The target is a bacterial sulfurtransferase: MLDLSILETLDFDDDGFMTDADAWTPEIGSAIAHVLEIELTDRHWEVIEFSREEYSENGDAPTLRRITKRLNLPTKELYGLFPGGPAKIAAKIAGLPKPTGCI

The starting binder is a nanobody, numbered sequentially rather than by an antibody scheme: EVQLVESGGGVVQPGRSLRLSCAASGFKLSFFTMHWVRQAPGKGLEWIGNIRLGGHTDYNPSLKSLVTISRDDSTNTLYLQMNSLRAEDTAIYYCARYNFSGGVFEYWGKGTLVTVSS

Structure prediction before any mutation:
Amino acid sequence: MLDLSILETLDFDDDGFMTDADAWTPEIGSAIAHVLEIELTDRHWEVIEFSREEYSENGDAPTLRRITKRLNLPTKELYGLFPGGPAKIAAKIAGLPKPTGCI
Amino acid sequence: EVQLVESGGGVVQPGRSLRLSCAASGFKLSFFTMHWVRQAPGKGLEWIGNIRLGGHTDYNPSLKSLVTISRDDSTNTLYLQMNSLRAEDTAIYYCARYNFSGGVFEYWGKGTLVTVSS
């Protein structure tokens, strides 16, 4: 059962990004996606996992181009998964701070 | 430190079932895509299957009816259930953590030997 109340104790910036990536869990990711009206599939979870790995290794969420290249995921499919700004939306669901390239 | 330790291997008769365990430390299994891979004597690596962050599993089509991968997040342990074991299932079984950024299996256990013998 999805519990959206777990989001109430988390710290989000003014643009809707979590400020502490270490507070994230997959359940929190599911709750954020539900608020954004996105049903998470296996492909969504792959992008989310990749985004968190990139943040852990490089200090920033990946760009759209890096997601498409590394996951061999066509740009059109990525927009289908995360409408309205895939790199931004994926970073939000992945519980990452606002990406440096996201204005 | 990331560590993966497989256990549960041994000698087992054909037709029997066996459950292998992979104890993980230094990270939470539920945050990564985890895989089981095996290597029969004198053979290359054979992919068995995986379990993703959302809990969904995918299997080698040739093994799909014989194996099940599961995860217990409270004990941080990955499992491989194998049924109807055959002599050709004799192998060293490994659990491994995949890294999407590098496109590689970044961490492996030392393996646990399963010998299927009458």

Every structure and every judgment of binding here comes from computation, not measurement.

## Candidate 1: S101I

In the presence of S101I, predicted binding appears diminished. In the starting design, Ser101 of CDR3 hydrogen-bonds to target Glu54 and makes backbone hydrogen bonds with target Glu53 and Arg70. The isoleucine variant cannot be placed reliably, but a branched hydrocarbon plausibly suits this polar site less well than a small hydroxyl. The starting design remains the template, the best design so far and the basis of the next candidate.

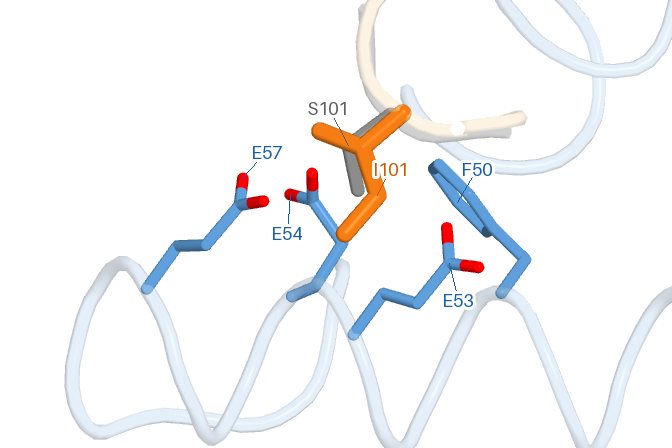
S101I is overlaid on the template's pose, with the old side chain gray, the new one orange, and target Phe50, Glu53, Glu54 and Glu57 blue. Here and below, any dashes link polar atoms that lie close in one sampled model; the discussion ignores those that don't recur across predictions.

## Candidate 2: F32Y+N99S

Adding F32Y+N99S should make binding tighter. In CDR1, Phe32 grazes target Glu49 and Glu53, while Tyr32 grazes only Glu49. In CDR3, the hydrogen bond from Asn99 to target Glu57 gives way to one from Ser99 to Glu53, and binder Ser101 gains packing against that same glutamate. The loop may settle better around Glu53, although neither mutation can be credited alone. Both enter the template.

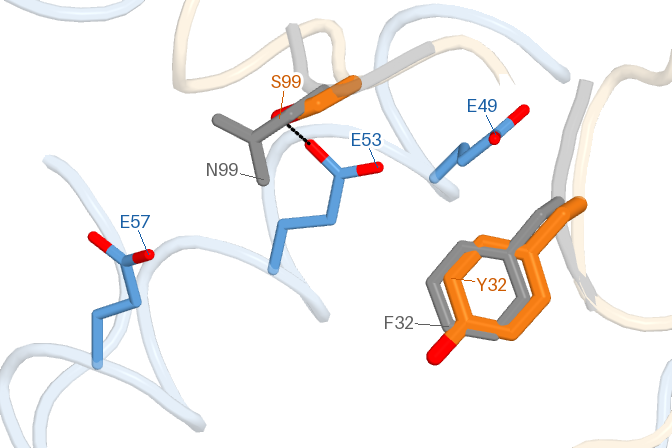
F32Y+N99S is shown with target Glu49, Glu53 and Glu57.

## Candidate 3: S101P

If S101P goes ahead, the template is predicted to remain by far the better binder. Ser101 now rests against target Phe50 and Glu53 while keeping its hydrogen bonds, whereas the proline variant has no dependable placement. Proline lacks both the hydroxyl and the amide hydrogen and restricts the backbone, which probably disrupts this network.

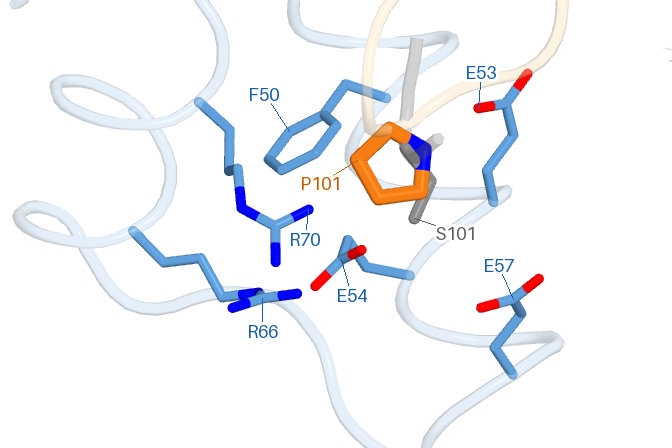
S101P is overlaid on the template's pose near target Phe50, Glu53, Glu54 and Arg70.

## Candidate 4: S101D

With S101D applied, binding is expected to fall sharply. No trustworthy arrangement emerges to replace the serine's contacts. Aspartate is small and polar, but it would bring a negative charge beside target Glu53 and Glu54, making repulsion a likely cause. Ser101 stays.

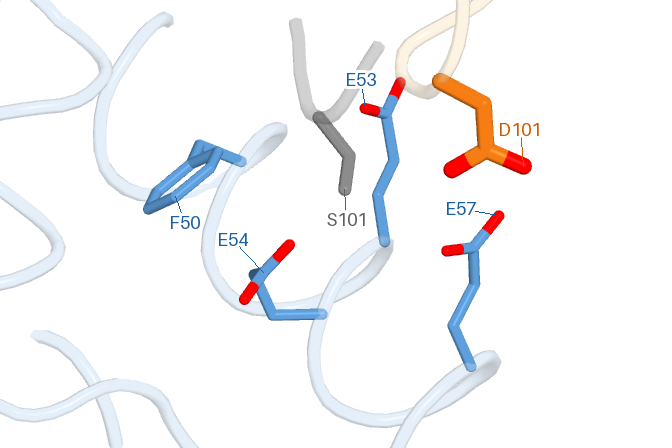
S101D is overlaid on the template's pose beside target Phe50, Glu53, Glu54 and Glu57.

## Candidate 5: G102R

The G102R variant, modelled in complex with the target, is seemingly a stronger binder. Gly102 of CDR3 has no lasting contact, whereas Arg102 forms a salt bridge with target Glu57. The gain could come from pairing opposite charges or from replacing a very flexible glycine. Arg102 joins the template.

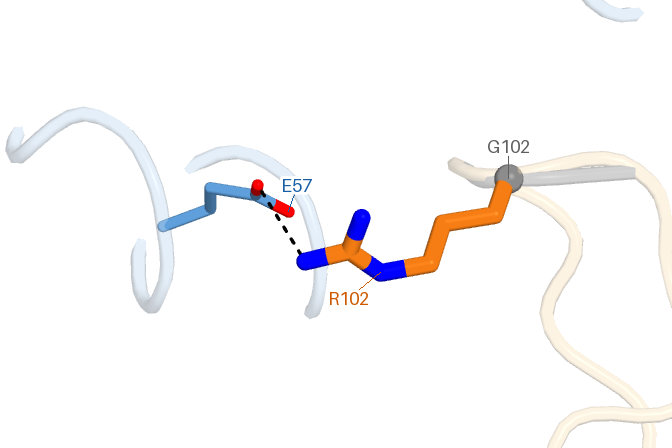
G102R is shown with target Glu57.

## Candidate 6: R102S

Once R102S is made, the predicted interaction is about as strong as the template's. Yet the salt bridge to target Glu57 disappears, and Ser102 finds no steady partner. The contacts therefore do not explain the result, and the earlier gain may owe more to removing glycine than to adding charge. The template keeps Arg102.

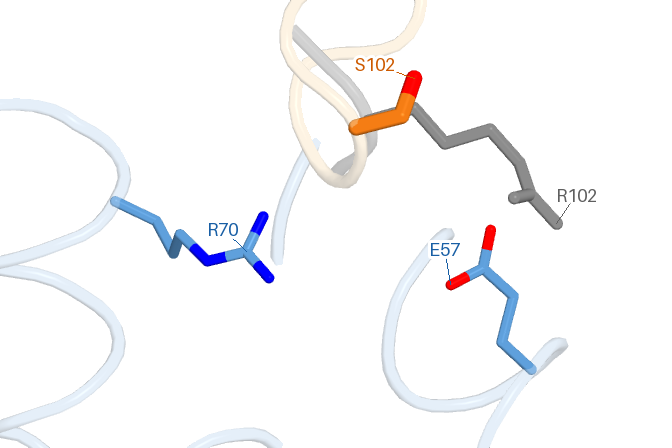
R102S is shown with target Glu57 and Arg70.

## Candidate 7: R102P

In the presence of R102P, computed binding appears greatly diminished. The variant cannot be positioned with confidence. Losing the bridge to target Glu57 is unlikely to be the reason, since serine does without it. More plausibly, the proline ring distorts the backbone next to binder Phe100 and Ser101. Arg102 stays.

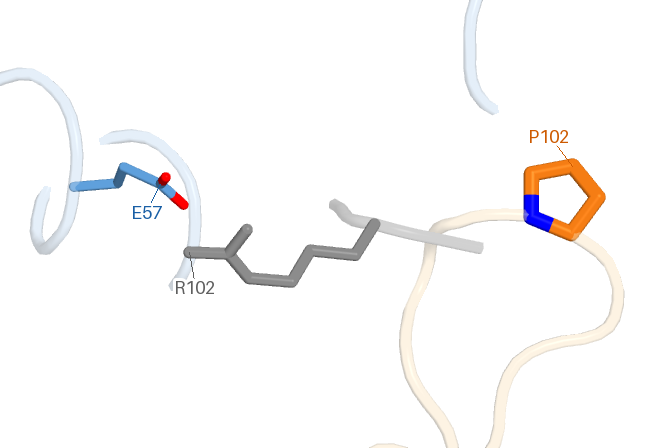
R102P is overlaid on the template's pose near target Glu57.

## Candidate 8: T33R

Adding T33R should make binding much weaker. Thr33 of CDR1 holds target Glu49 through backbone and side-chain hydrogen bonds, and the arginine variant yields no convincing complex. A positive charge might seem suited to a glutamate, but a long side chain probably cannot fit where threonine bonds at close range. Thr33 is retained.

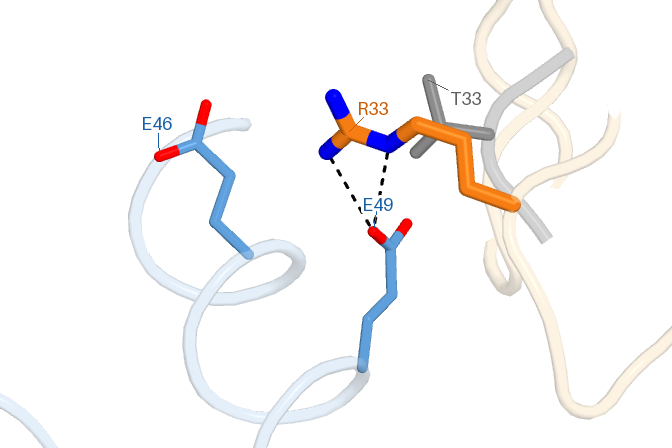
T33R is shown with target Glu46 and Glu49.

## Candidate 9: F31Y

If F31Y goes ahead, the template is expected to remain the better binder. Phe31 of CDR1 lies against target Thr25 and Pro26. Tyr31 keeps the proline contact and hydrogen-bonds to the backbone of target Trp24, but loses the packing on Thr25. The new bond apparently fails to repay that loss and the cost of stripping water from the hydroxyl.

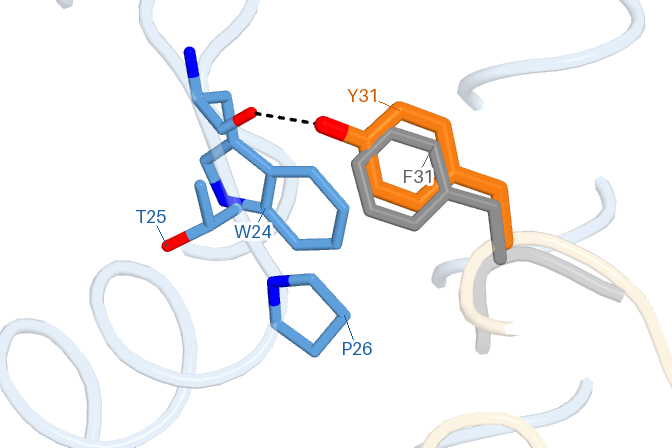
F31Y is shown with target Trp24, Thr25 and Pro26.

## Candidate 10: F31D

With F31D applied, predicted binding is severely reduced. The ring that covers target Thr25 and Pro26 is gone, and the variant's placement is uncertain. A short, strongly hydrated carboxylate is presumably a poor substitute against proline's nonpolar ring, especially on an acidic target. Phe31 stays.

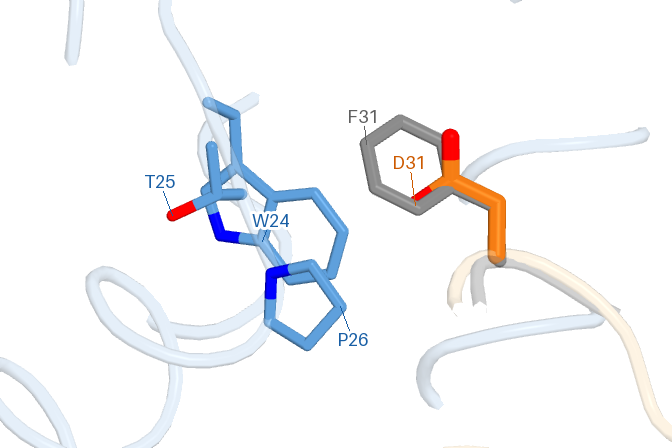
F31D is overlaid on the template's pose beside target Trp24, Thr25 and Pro26.

## Candidate 11: S30T

Modelled with the target, the S30T variant seems about as good a binder as the template. Serine and threonine alike only brush target Pro26, suggesting a peripheral position with room for a methyl group. Neighbouring binder Phe31 loses its packing on target Thr25 at no evident cost, so that loss alone is unlikely to explain F31Y. The template is unchanged.

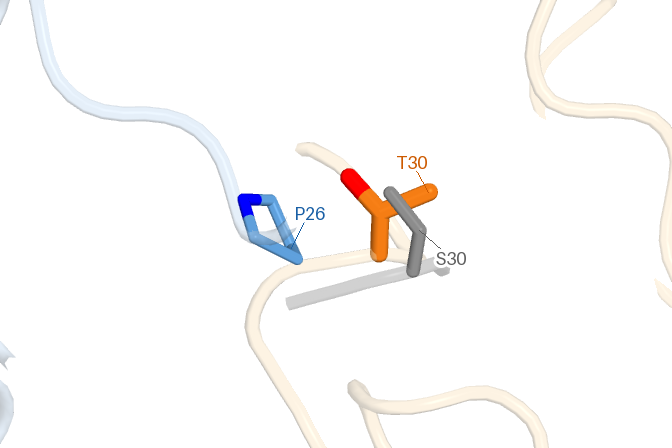
S30T is shown with target Pro26.

## Candidate 12: L53W+S101M

Once L53W+S101M is made, the computed interaction is badly undermined. In the template, Leu53 of CDR2 nestles against target Trp45 and Glu49, while Ser101 bonds to target Glu53, Glu54 and Arg70. The variant has no reliable bound structure. Both replacements add bulk at close contacts and methionine also removes the hydroxyl, so either or both could be responsible. Neither is kept.

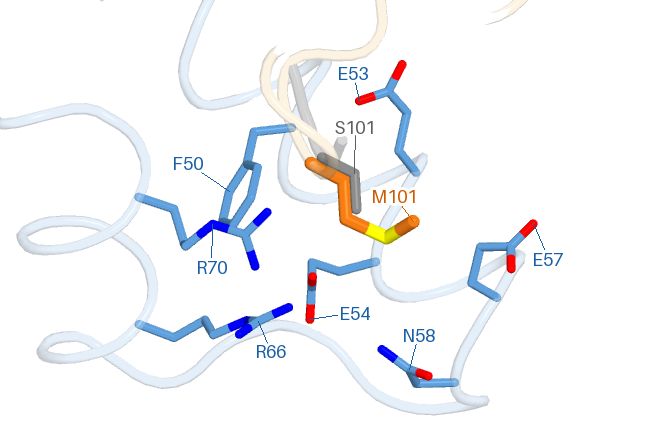
The S101M mutation is shown with target Phe50, Glu53, Glu54 and Arg70.

## Candidate 13: G54S

In the presence of G54S, predicted binding appears greatly enhanced. Gly54 of CDR2 scarcely reaches target Trp45, whereas Ser54 packs against it. The small side chain probably fills a gap beside the indole ring and may also steady the loop. Ser54 is carried into the template.

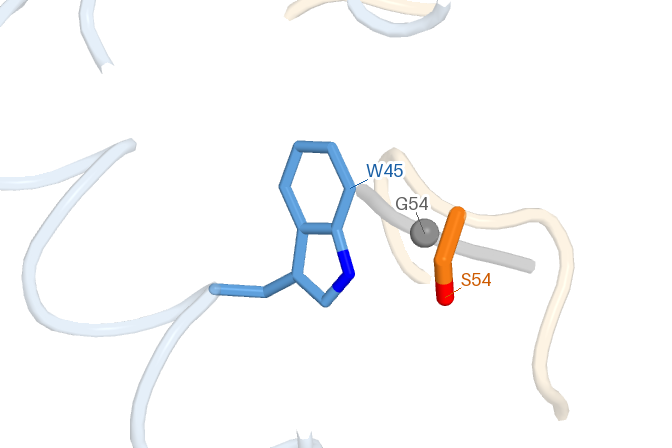
G54S is shown with target Trp45.

## Candidate 14: R52G+F100Y

Adding R52G+F100Y should make binding weaker. Binder Arg52 leans on target Asp42 and forms salt bridges with Asp42 and Glu46, all of which glycine forfeits. Binder Tyr100 reproduces the contacts of Phe100, packing against target Glu46, Glu49, Phe50 and Leu71 with a backbone hydrogen bond to Glu53. The missing arginine is thus the likelier cause, though a cost from the tyrosine cannot be excluded. Neither mutation is adopted.

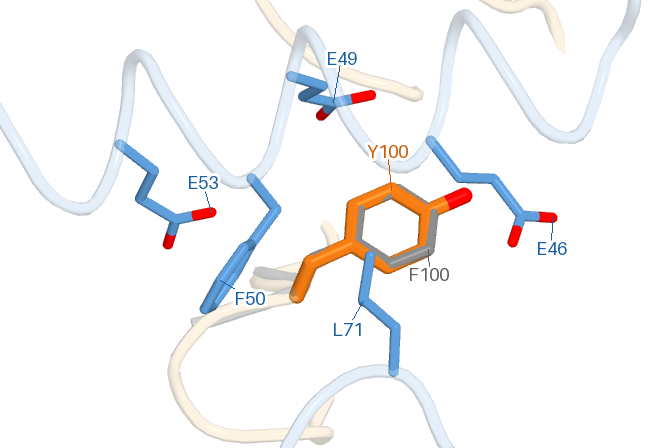
The F100Y mutation is shown with target Glu46, Glu49, Phe50, Glu53 and Leu71.

## Candidate 15: F31Q

If F31Q goes ahead, the template is predicted to stay the stronger binder. Phe31 here spans target Trp24, Thr25 and Pro26, and Gln31 exchanges that packing for a hydrogen bond to the Trp24 backbone. As with tyrosine, a polar bond seems worth less at this site than the fit of a plain phenyl ring.

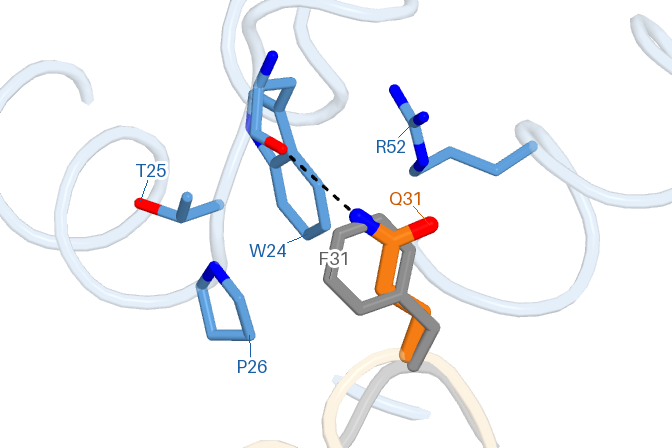
F31Q is shown with target Trp24, Thr25, Pro26 and Arg52.

## Candidate 16: S54F

With S54F applied, binding is expected to be greatly reduced. Phe54 still meets target Trp45 and also reaches Pro26 and Glu27. Elsewhere, however, binder Leu53 loses its packing on target Pro26, as does binder Ser101 on target Glu53. The large ring may gain its own contacts by levering the nanobody out of position. Ser54 stays.

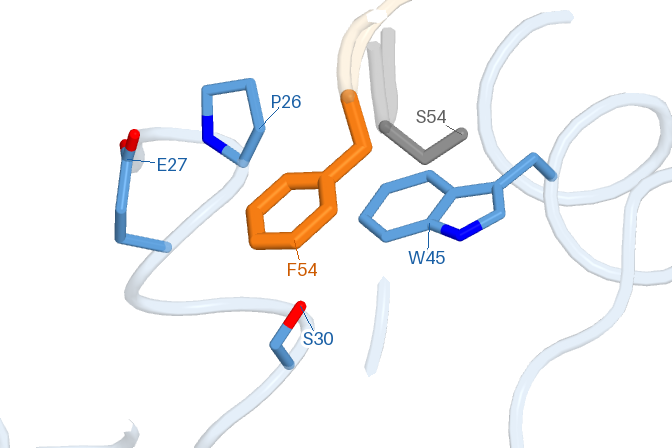
S54F is shown with target Pro26, Glu27, Ser30 and Trp45.

## The resulting design

The best design carries F32Y+G54S+N99S+G102R. Its interface is modelled with confidence, and it is predicted to bind far better than the starting nanobody: EVQLVESGGGVVQPGRSLRLSCAASGFKLSFYTMHWVRQAPGKGLEWIGNIRLSGHTDYNPSLKSLVTISRDDSTNTLYLQMNSLRAEDTAIYYCARYSFSRGVFEYWGKGTLVTVSS

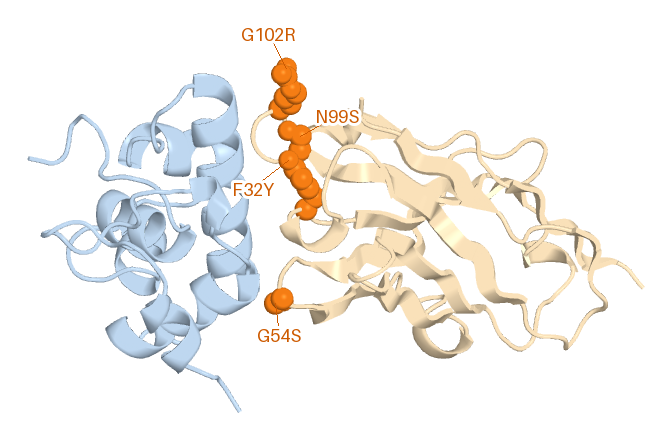
The whole complex is shown with the target pale blue, the binder pale orange and the mutated side chains as orange spheres.

The predictions favor a binder that meets this acidic, largely helical surface with well-placed hydrogen-bond donors and covers its nonpolar patches without crowding them. In CDR1, that means phenylalanine at 31 against target Trp24, Thr25 and Pro26, and threonine at 33 bonded to target Glu49. In CDR2, Arg52 pairs with target Asp42 and Glu46, His56 bonds to Asp42, and Leu53 and the small Ser54 cover target Trp45.

In CDR3, the favored design sets an aromatic ring at 100 against target Phe50 and Leu71, and serine at 101 among target Glu53, Glu54 and Arg70. Binder Ser99 is supported only together with Tyr32. Position 102 does about equally well with arginine or serine, so its salt bridge seems optional.

The predictions disfavor proline at binder positions 101 and 102, aspartate or isoleucine at 101, more polar replacements for Phe31, and bulky side chains at 33 or 54. An added contact or charge is expected to help only where it leaves the surrounding fit intact.